# Mutating a nanobody against a Chloroflexota amidohydrolase-related protein

The target, an amidohydrolase-related domain-containing protein from a Chloroflexota bacterium: MRKIDAFAHILPRRYLDRLDKHLETSITSRQLRYYREGVFGFNPALTDLEARWRAMDTIGEYAQVLVLAVPPLEDVGPPEVAADFARLANDEMADLVAKHPDRFVGFAAALPFNDIDASLLELDRAVDRLGALGSRCSPTCEAHQSTTPASSRSWHASKR

The starting nanobody: EVQLVESGGGLVQPGGSLRLSCAASGSTVSTYDAAWYRQAPGKGRELVAGINFEGGINYADSVKGRFTISRDNAKNTLYLQMNSLRPEDTAVYYCAFFDPFRLFSDEFPYWGQGTLVTVSS

Here is the predicted structure of the unmutated complex.
């Protein structure tokens, strides 16, 4: 029986490269500096697909739903910056799912929760054009999306 | 669901050695990255040494050449061999295990309780 991990963090290569350049000029909090200086280069499975395959293969028959890793987009920068990073992240995750359907069964949209209007627009784009399964809700997102159809809100194996 | 038990801390003279151990139990941890962190009084928690699931190792500059991280997957145990200890190495040392697919959530990393290392004359 194939296991499906509904919350597998990823940092797509192009997203990480742009994030790293942004953080070089814009360290905005102790938390962001901690992620950049102590974490991103340490865990190769977040970004390096060969390393990711090796980690996944140790689990056996196993597939993932992708979720953008920390830091949250609202911590990356102001609303216009977070929205640009959201679009990049969602494009990259969609591409990964399309290229590796035996490994990735879907992705949750990354949203710039410091801009509600941009988040709603990006959610619509990610679901309708990129095939996102939905989004990982924050308290603000839950306030706007009180319910969704069970099949679309639940994109995990336990409900298929 | 992973429990971590640290041991090996204590009082040691400058120039001395200690070996820290962190025994992990619960779920399979051979796929996790693992690391030692430390927190000196009045400072934040800092990375000392990490070993990823493939055996790749990273050291803080302040300990490179003096400390050696290793792991024994058969025993589910992480080690830190600390040689040539200095007073500035005095801290509470914590082990941490990270699911490579879950970075810094409410449940991750798994932390040990900490073991105190004091380097003093």
């Amino acid at each position: 029986m194939r296991k499906i991990d509904a919350f597998a963090h990823i940092l797509p290569r192009r997203y990480l490269d742009r994030l790293d350049k942004h953080l070089e000029t814009s360290i905005t909090s102790r938390q962001l500096r901690y992620y950049r200086e102590g974490v991103f280069g340490f865990n190769p499975a977040l970004t390096d697909l060969e390393a990711r395959w090796r980690a996944m293969d140790t689990i056996g028959e196993y597939a993932q739903v992708l979720v953008l890793a920390v830091p949250p987009l609202e911590d990356v920068g102001p609303p216009e910056v977070a929205a640009d990073f959201a679009r990049l992240a969602n494009d990259e995750m969609a591409d990964l799912v399309a290229k590796h359907p035996d490994r990735f069964v879907g992705f949750a949209a990354a949203l710039p929760f410091n801009d509600i209007d941009a988040s709603l627009l990006e959610l619509d784009r990610a679901v309708d054009r990129l095939g996102a399964l939905g989004s990982r809700c924050s308290p603000t997102c839950e306030a706007h999306q009180s319910t969704t159809p069970a099949s679309s809100r639940s994109w995990h194996a336990s409900k298929r | 669901e992973v429990q971590l038990v640290e041991s090996g801390g204590g009082l040691v003279q400058p120039g001395g050695s200690l070996r820290l151990s962190c025994a992990a139990s619960g779920s399979t941890v051979s796929t996790y990255d693992a690391a030692w962190y430390r927190q000196a009084p009045g400072k934040g928690r800092e990375l000392v040494a990490g070993i990823n699931f493939e055996g790749g190792i990273n050291y803080a500059d302040s300990v490179k050449g003096r400390f050696t991280i290793s792991r024994d997957n058969a025993k589910n145990t992480l080690y830190l061999q600390m040689n040539s200890l200095r007073p500035e190495d005095t801290a509470v040392y914590y082990c941490a295990f990270f699911d490579p697919f879950r970075l810094f959530s409410d449940e991750f990393p798994y932390w040990g309780q900490g073991t105190l290392v004091t380097v003093s004359s």

The site combined a largely helical stretch of the target, from about residue 34 to 59, with the strand and loop residues D5, F7, A8 and H9. The nanobody reached it mainly through CDR3 residues 100 to 104, helped by CDR1 and CDR2. Numbering runs sequentially along each chain and follows no antibody scheme.

Nothing here was measured: the structures are models, and every effect on binding is a computational judgment of the predicted interface. Each mutant was built on the best design so far, called the baseline, and compared with it. All mutations were in the nanobody.

## F53W and F101W

In CDR2, F53 lay against target A51, R54 and A55. In CDR3, F101 packed against target A8, R52, A55 and M56 and made a backbone hydrogen bond to H9. Both became tryptophan.

The mutant came out behind in the prediction and had no reliable pose. The larger rings may have been hard to accommodate, though either mutation could have been responsible.

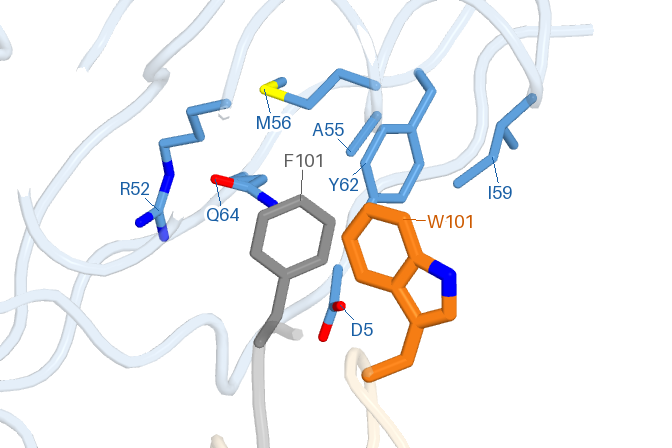
F101W near target R52, A55 and M56, with the old side chain in gray, the new one in orange and target residues in blue. Throughout, dashed lines are the polar contacts of just the one model drawn; a bond that most other predictions lack is treated as absent in the text.

## P100G and R102K

The backbone of CDR3's P100 hydrogen-bonded to target N43. Nearby, R102 formed a salt bridge with target D5, lay against F7 and hydrogen-bonded to its backbone.

Predicted binding was weaker, and the nanobody could not be placed with confidence. Glycine loosens a loop and lysine offers fewer hydrogen bond donors than arginine, so both could have contributed.

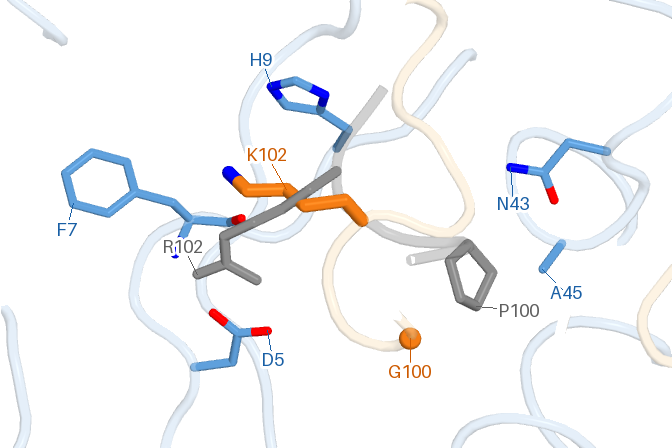
P100G and R102K overlaid on the earlier pose, with target D5, F7 and N43.

## D33L

D33, in CDR1, held a charged carboxylate against the aromatic ring of target F42.

With leucine there, the modelled interface improved greatly, and D33L became the baseline. L33 packed against target F42 and N43. The pose shifted, bringing the nanobody's framework L47 and CDR2 N58 onto F42 too. N58 also hydrogen-bonded to the backbone of target E37, while the nanobody's N52 left target P44. Covering a phenyl ring with leucine probably avoided the cost of stripping water from an unpaired charge.

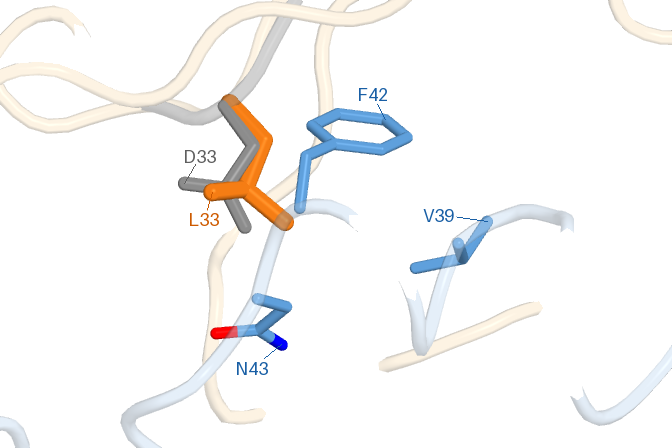
D33L with target V39, F42 and N43, the old binder overlaid on the new pose.

## F104Y

F104, in CDR3, rested on target V39. Tyrosine added a hydroxyl to its ring.

The prediction was essentially unchanged, so the baseline stayed. In a shifted pose, Y104 packed against target H9 instead, apparently trading one contact for another of similar worth.

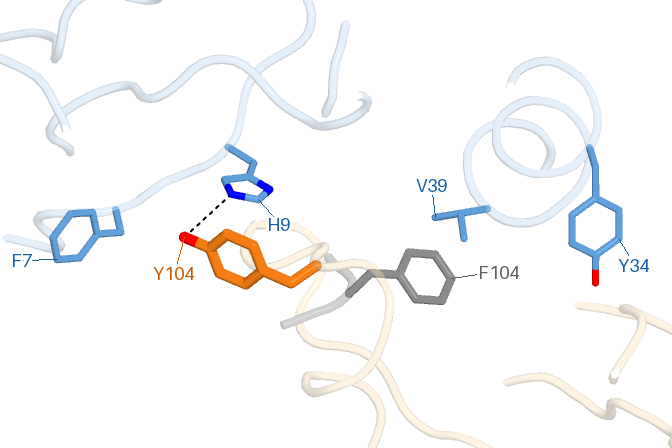
F104Y with target F7, H9, Y34 and V39.

## T28L and F101H

T28, in CDR1, had no consistent contact with the target. F101 by now touched target A45 and I59 as well as A8, R52, A55 and M56.

This pair ranked far worse, with no dependable pose. A smaller, more polar histidine would plausibly suit that mostly nonpolar pocket poorly, but T28L was never tested separately.

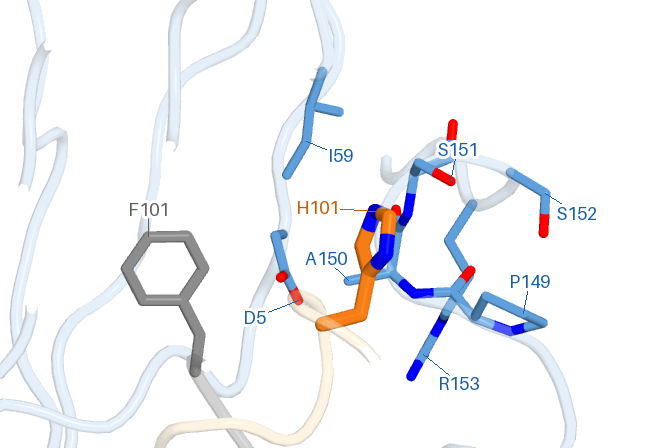
F101H overlaid on the earlier pose, with target D5, I59 and P149 to R153.

## P100G and R102K with L33 present

The same pair was now made on the D33L baseline, where P100 still bonded to target N43 and R102 to D5 and F7.

It was predicted to impair binding severely, and again no convincing pose emerged. The better packing around target F42 evidently could not offset these CDR3 changes.

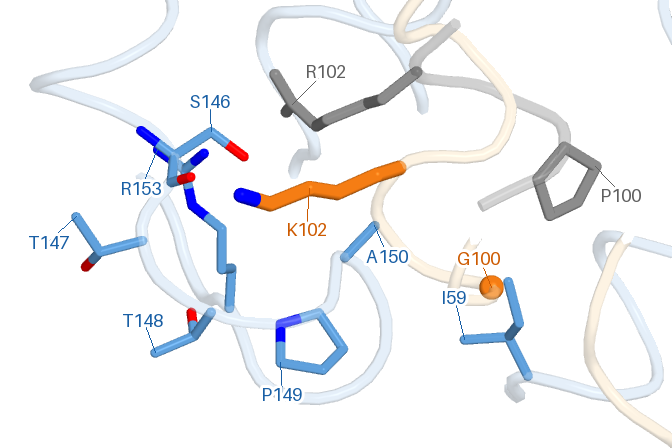
P100G and R102K overlaid on the earlier pose, with target I59, S146 to A150 and R153.

## F101R and R102A

These mutations replaced the ring lying by target A55 and M56 with arginine, and the arginine paired with target D5 with alanine.

The mutant fell far behind in the prediction and lacked a trustworthy pose. Moving the positive charge back one position probably put it in nonpolar surroundings while leaving D5 without a partner.

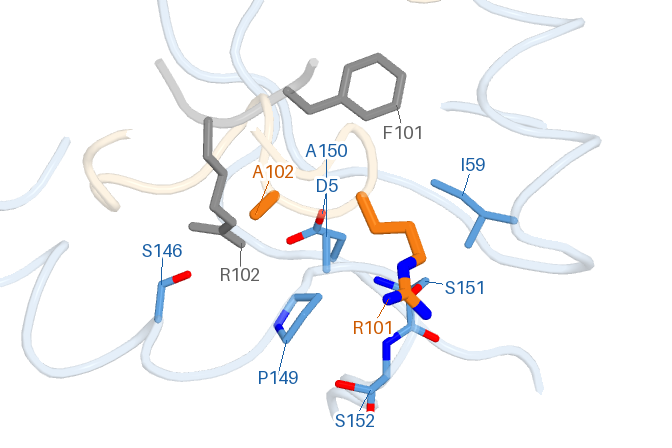
F101R and R102A overlaid on the earlier pose, with target D5, I59 and P149 to S152.

## L103Q

L103, in CDR3, packed against target V39, F40 and L46, and its backbone hydrogen-bonded to H9.

Glutamine weakened predicted binding. The backbone bond survived, but the side-chain packing did not. As the pose moved, the nanobody's L47 lost target G38 and F42 and F101 lost A45, although N52 regained target P44. With nothing else changed, a polar amide seemed a poor substitute in this greasy patch.

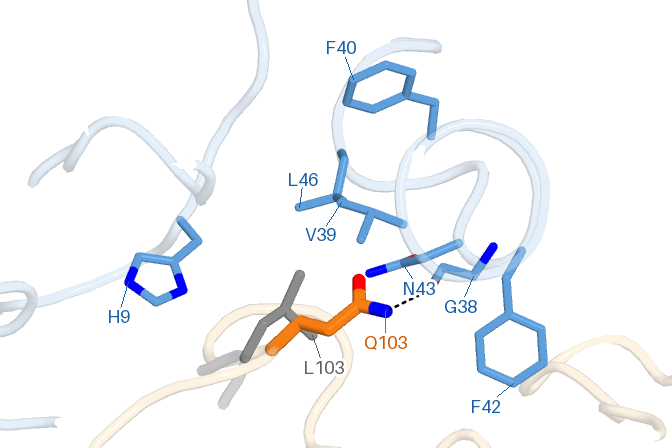
L103Q with target H9, V39, F40 and L46.

## L103Q and F104Y

Here the same glutamine was combined with tyrosine at 104, altering both CDR3 side chains that had touched target V39.

The mutant ranked about level with the baseline and was not kept. Q103 packed against target H9, F40 and L46, Y104 against H9 and V70, and both backbones bonded to H9. The nanobody's N52 and F53 gained contacts around target P44, but its E54 lost packing on target R54, L47 left F42, and N58 lost its bond to E37. Tyrosine seemed to offset the cost of glutamine, perhaps by reseating the loop.

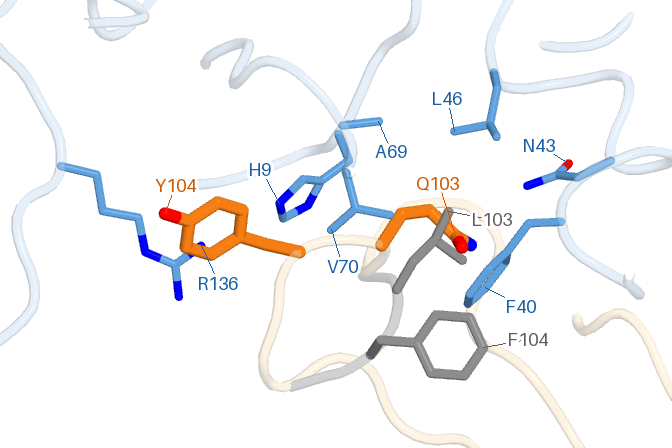
L103Q and F104Y with target H9, F40, L46 and V70.

## R102K

This time lysine alone replaced the arginine that engaged target D5 and F7, preserving the charge.

The modelled interface deteriorated sharply, leaving no credible pose. Charge by itself was evidently insufficient here. With the rest of this loop unchanged, arginine's reach and flat guanidinium group may have been needed to hold it in place.

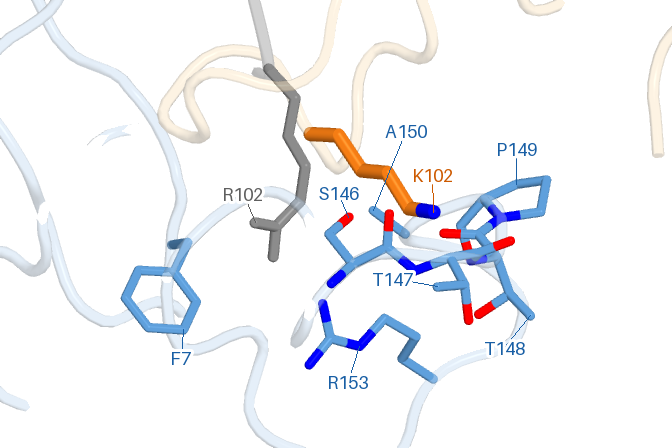
R102K overlaid on the earlier pose, with target F7, S146 to A150 and R153.

## G50S and L103Q

G50, in CDR2, only grazed target F42, while L103 sat against target V39, F40 and L46.

Predicted binding hardly moved, and the baseline stood. S50 packed against F42, and Q103 hydrogen-bonded to target N43 instead of H9. In the shifted pose, the nanobody's T31 reached target A55 and its N52 reached F42 and P44, while its L47 and E54 lost packing. Serine may have made up for the glutamine by supporting a different fit.

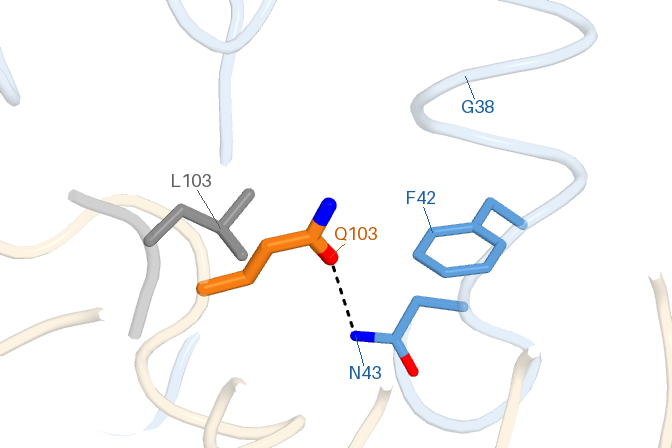
L103Q with target G38, F42 and N43, the old binder overlaid on the new pose.

## P100L and E107G

P100 made its backbone bond to target N43, whereas E107, further along CDR3, had no regular partner on the target.

The mutant ranked much worse, and its placement was unreliable. Removing a proline and adding a glycine could each have made CDR3 floppier, so the two effects could not be separated.

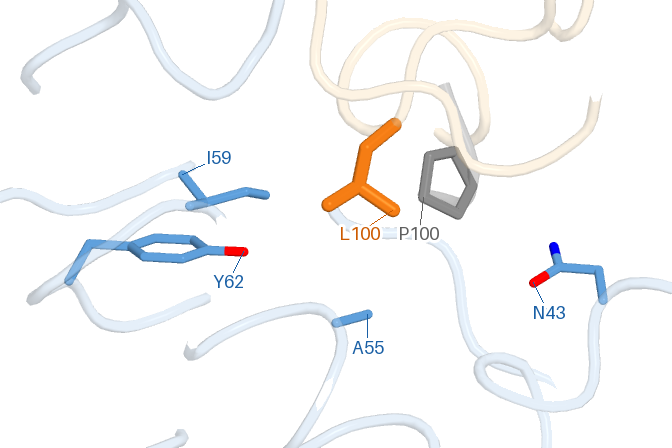
P100L overlaid on the earlier pose, with target N43, A55, I59 and Y62.

## N58S and F101S

The nanobody's N58 bonded to the backbone of target E37 and packed against G41 and F42. F101 occupied the pocket by target A55 and M56.

Predicted binding was much weaker with the two serines, and no pose could be trusted. Serine would leave most of the F101 pocket empty, though shortening N58 may also have mattered.

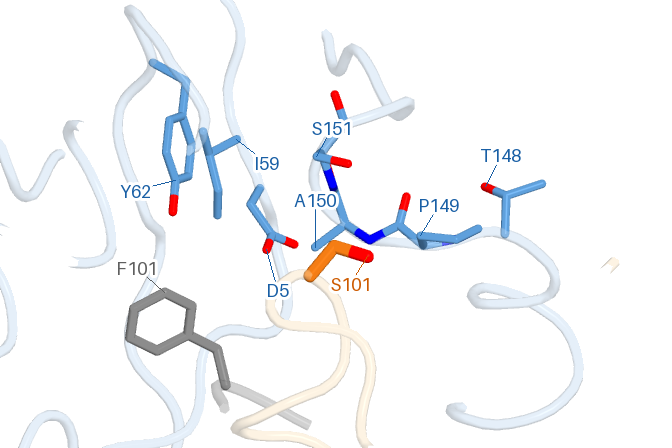
F101S overlaid on the earlier pose, with target D5, I59, Y62 and T148 to S151.

## F101R and R102G

Arginine again replaced the ring beside target M56, and this time glycine replaced the partner of target D5.

The pair came out far behind in the prediction, without a well-defined pose. As in the alanine version, giving up both the aromatic packing and the salt bridge was the likely cause.

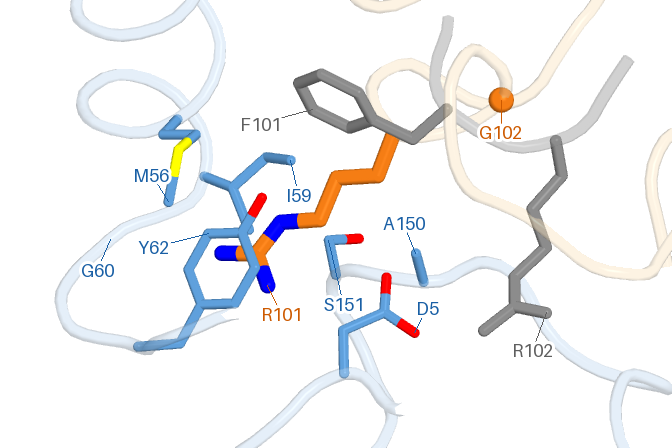
F101R and R102G overlaid on the earlier pose, with target D5, M56, I59 and Y62.

## L33M and F104I

L33 lay against target F42 and N43, and F104 against target V39. Both replacements were also hydrophobic.

Together they were predicted to impair binding. M33 kept the same partners, but I104 left V39 for target S158. The pose shifted, with the nanobody's N52 gaining target F42, F53 gaining P44 and A45, and F101 losing A45. Losing the ring at 104 was a plausible cause, although methionine could not be cleared.

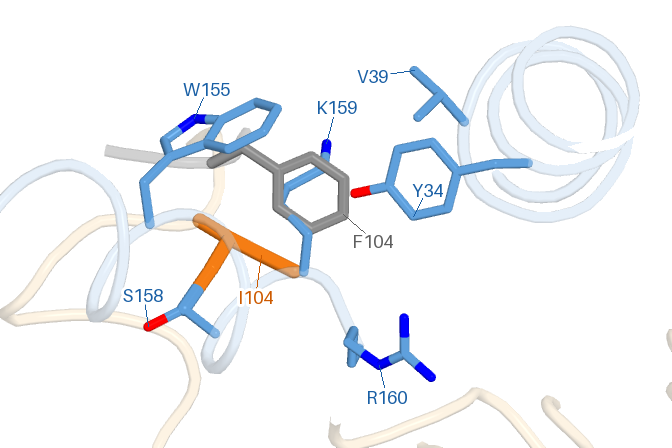
F104I with target Y34, V39 and S158.

## P100G

Glycine alone now replaced the proline whose backbone bonded to target N43.

The modelled interface deteriorated, though the nanobody still found a pose. G100 kept the N43 bond, but the nanobody's N58 lost its bond to target E37 and F101 slipped off A45. This suggested that proline's contribution lay in shaping the loop.

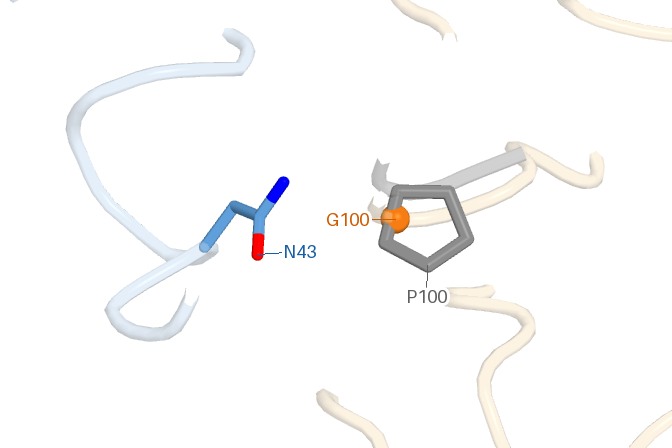
P100G with target N43.

## R102K and F104Y

This mutant combined two mutations already tried singly, at the arginine bound to target D5 and F7 and the phenylalanine resting on V39.

It came out ahead in the prediction and became the baseline. K102 kept the D5 salt bridge and the bond to the F7 backbone, though it no longer packed on F7. Y104 spread across target Y35, V39 and V70, and the shifted pose cost the nanobody's N58 its bond to E37.

Alone, lysine had ranked far worse and tyrosine about even, so the gain belonged to the pair. Perhaps tyrosine's broader packing steadied the loop where lysine could reach its partners.

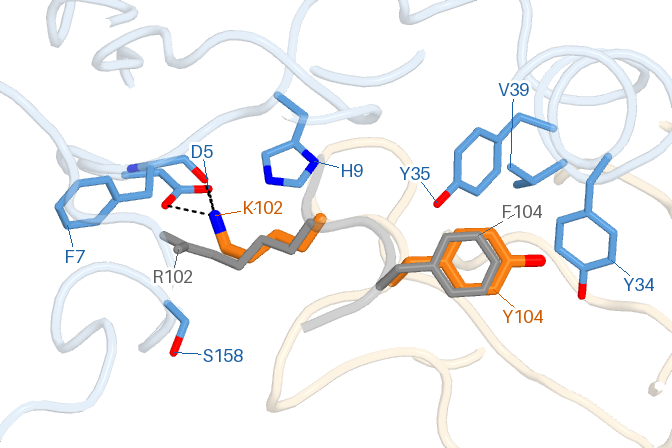
R102K and F104Y with target D5, F7, Y35 and V39.

## F101D

In the new baseline, F101 packed against target A8, A45, R52, A55 and M56, with its backbone bonded to H9.

Aspartate made predicted binding far weaker and left no reliable pose, so it was dropped. As a lone mutation, it pointed directly at position 101. A short, charged side chain probably could not replace the ring's packing, even with target R52 nearby.

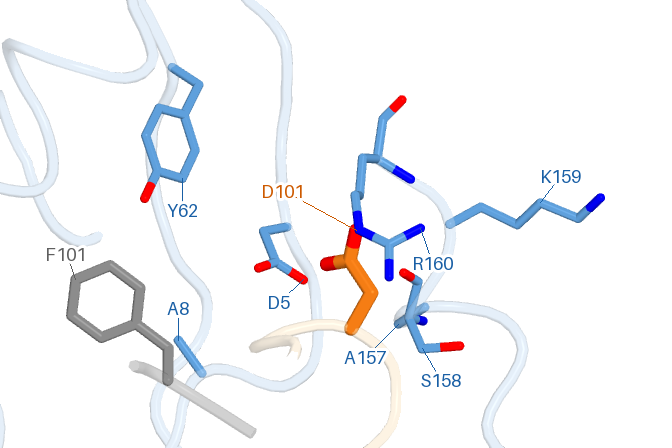
F101D overlaid on the earlier pose, with target D5, A8 and Y62.

## What this target wants

The best design carried D33L, R102K and F104Y: EVQLVESGGGLVQPGGSLRLSCAASGSTVSTYLAAWYRQAPGKGRELVAGINFEGGINYADSVKGRFTISRDNAKNTLYLQMNSLRPEDTAVYYCAFFDPFKLYSDEFPYWGQGTLVTVSS

It ranked far better than the starting nanobody, with moderate confidence in its predicted interface.

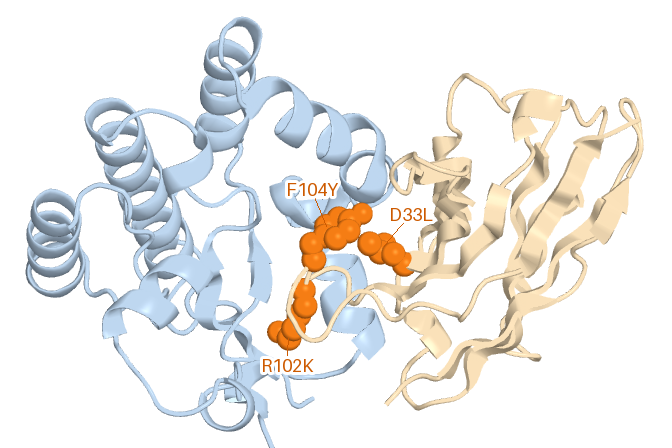
The whole final complex, with the target in pale blue, the nanobody in pale orange and the changed side chains as orange spheres.

The predictions favor a hydrophobic side chain at nanobody position 33, against target F42. Swapping aspartate for leucine there gave the largest modelled gain, with the nanobody's L47 and N58 closing around the same ring.

In CDR3, they favor proline at 100, probably for loop shape, and phenylalanine at 101, in the pocket lined by target A8, A45, R52, A55 and M56. Every mutant that replaced F101 lost its pose, although only aspartate was tested alone. Position 102 appears to need a positive charge for target D5 and a hydrogen bond to the F7 backbone. Arginine served beside either ring at 104, while lysine held up only with Y104. Leucine is the safest choice at 103, against target V39 and L46, and position 104 seems to suit an aromatic ring, with tyrosine able to span target Y35, V39 and V70.

The predictions argue against an acid facing F42, small or charged residues at 101, a more flexible CDR3, and glutamine at 103 without a compensating change. They also caution against judging neighboring CDR3 mutations only one at a time.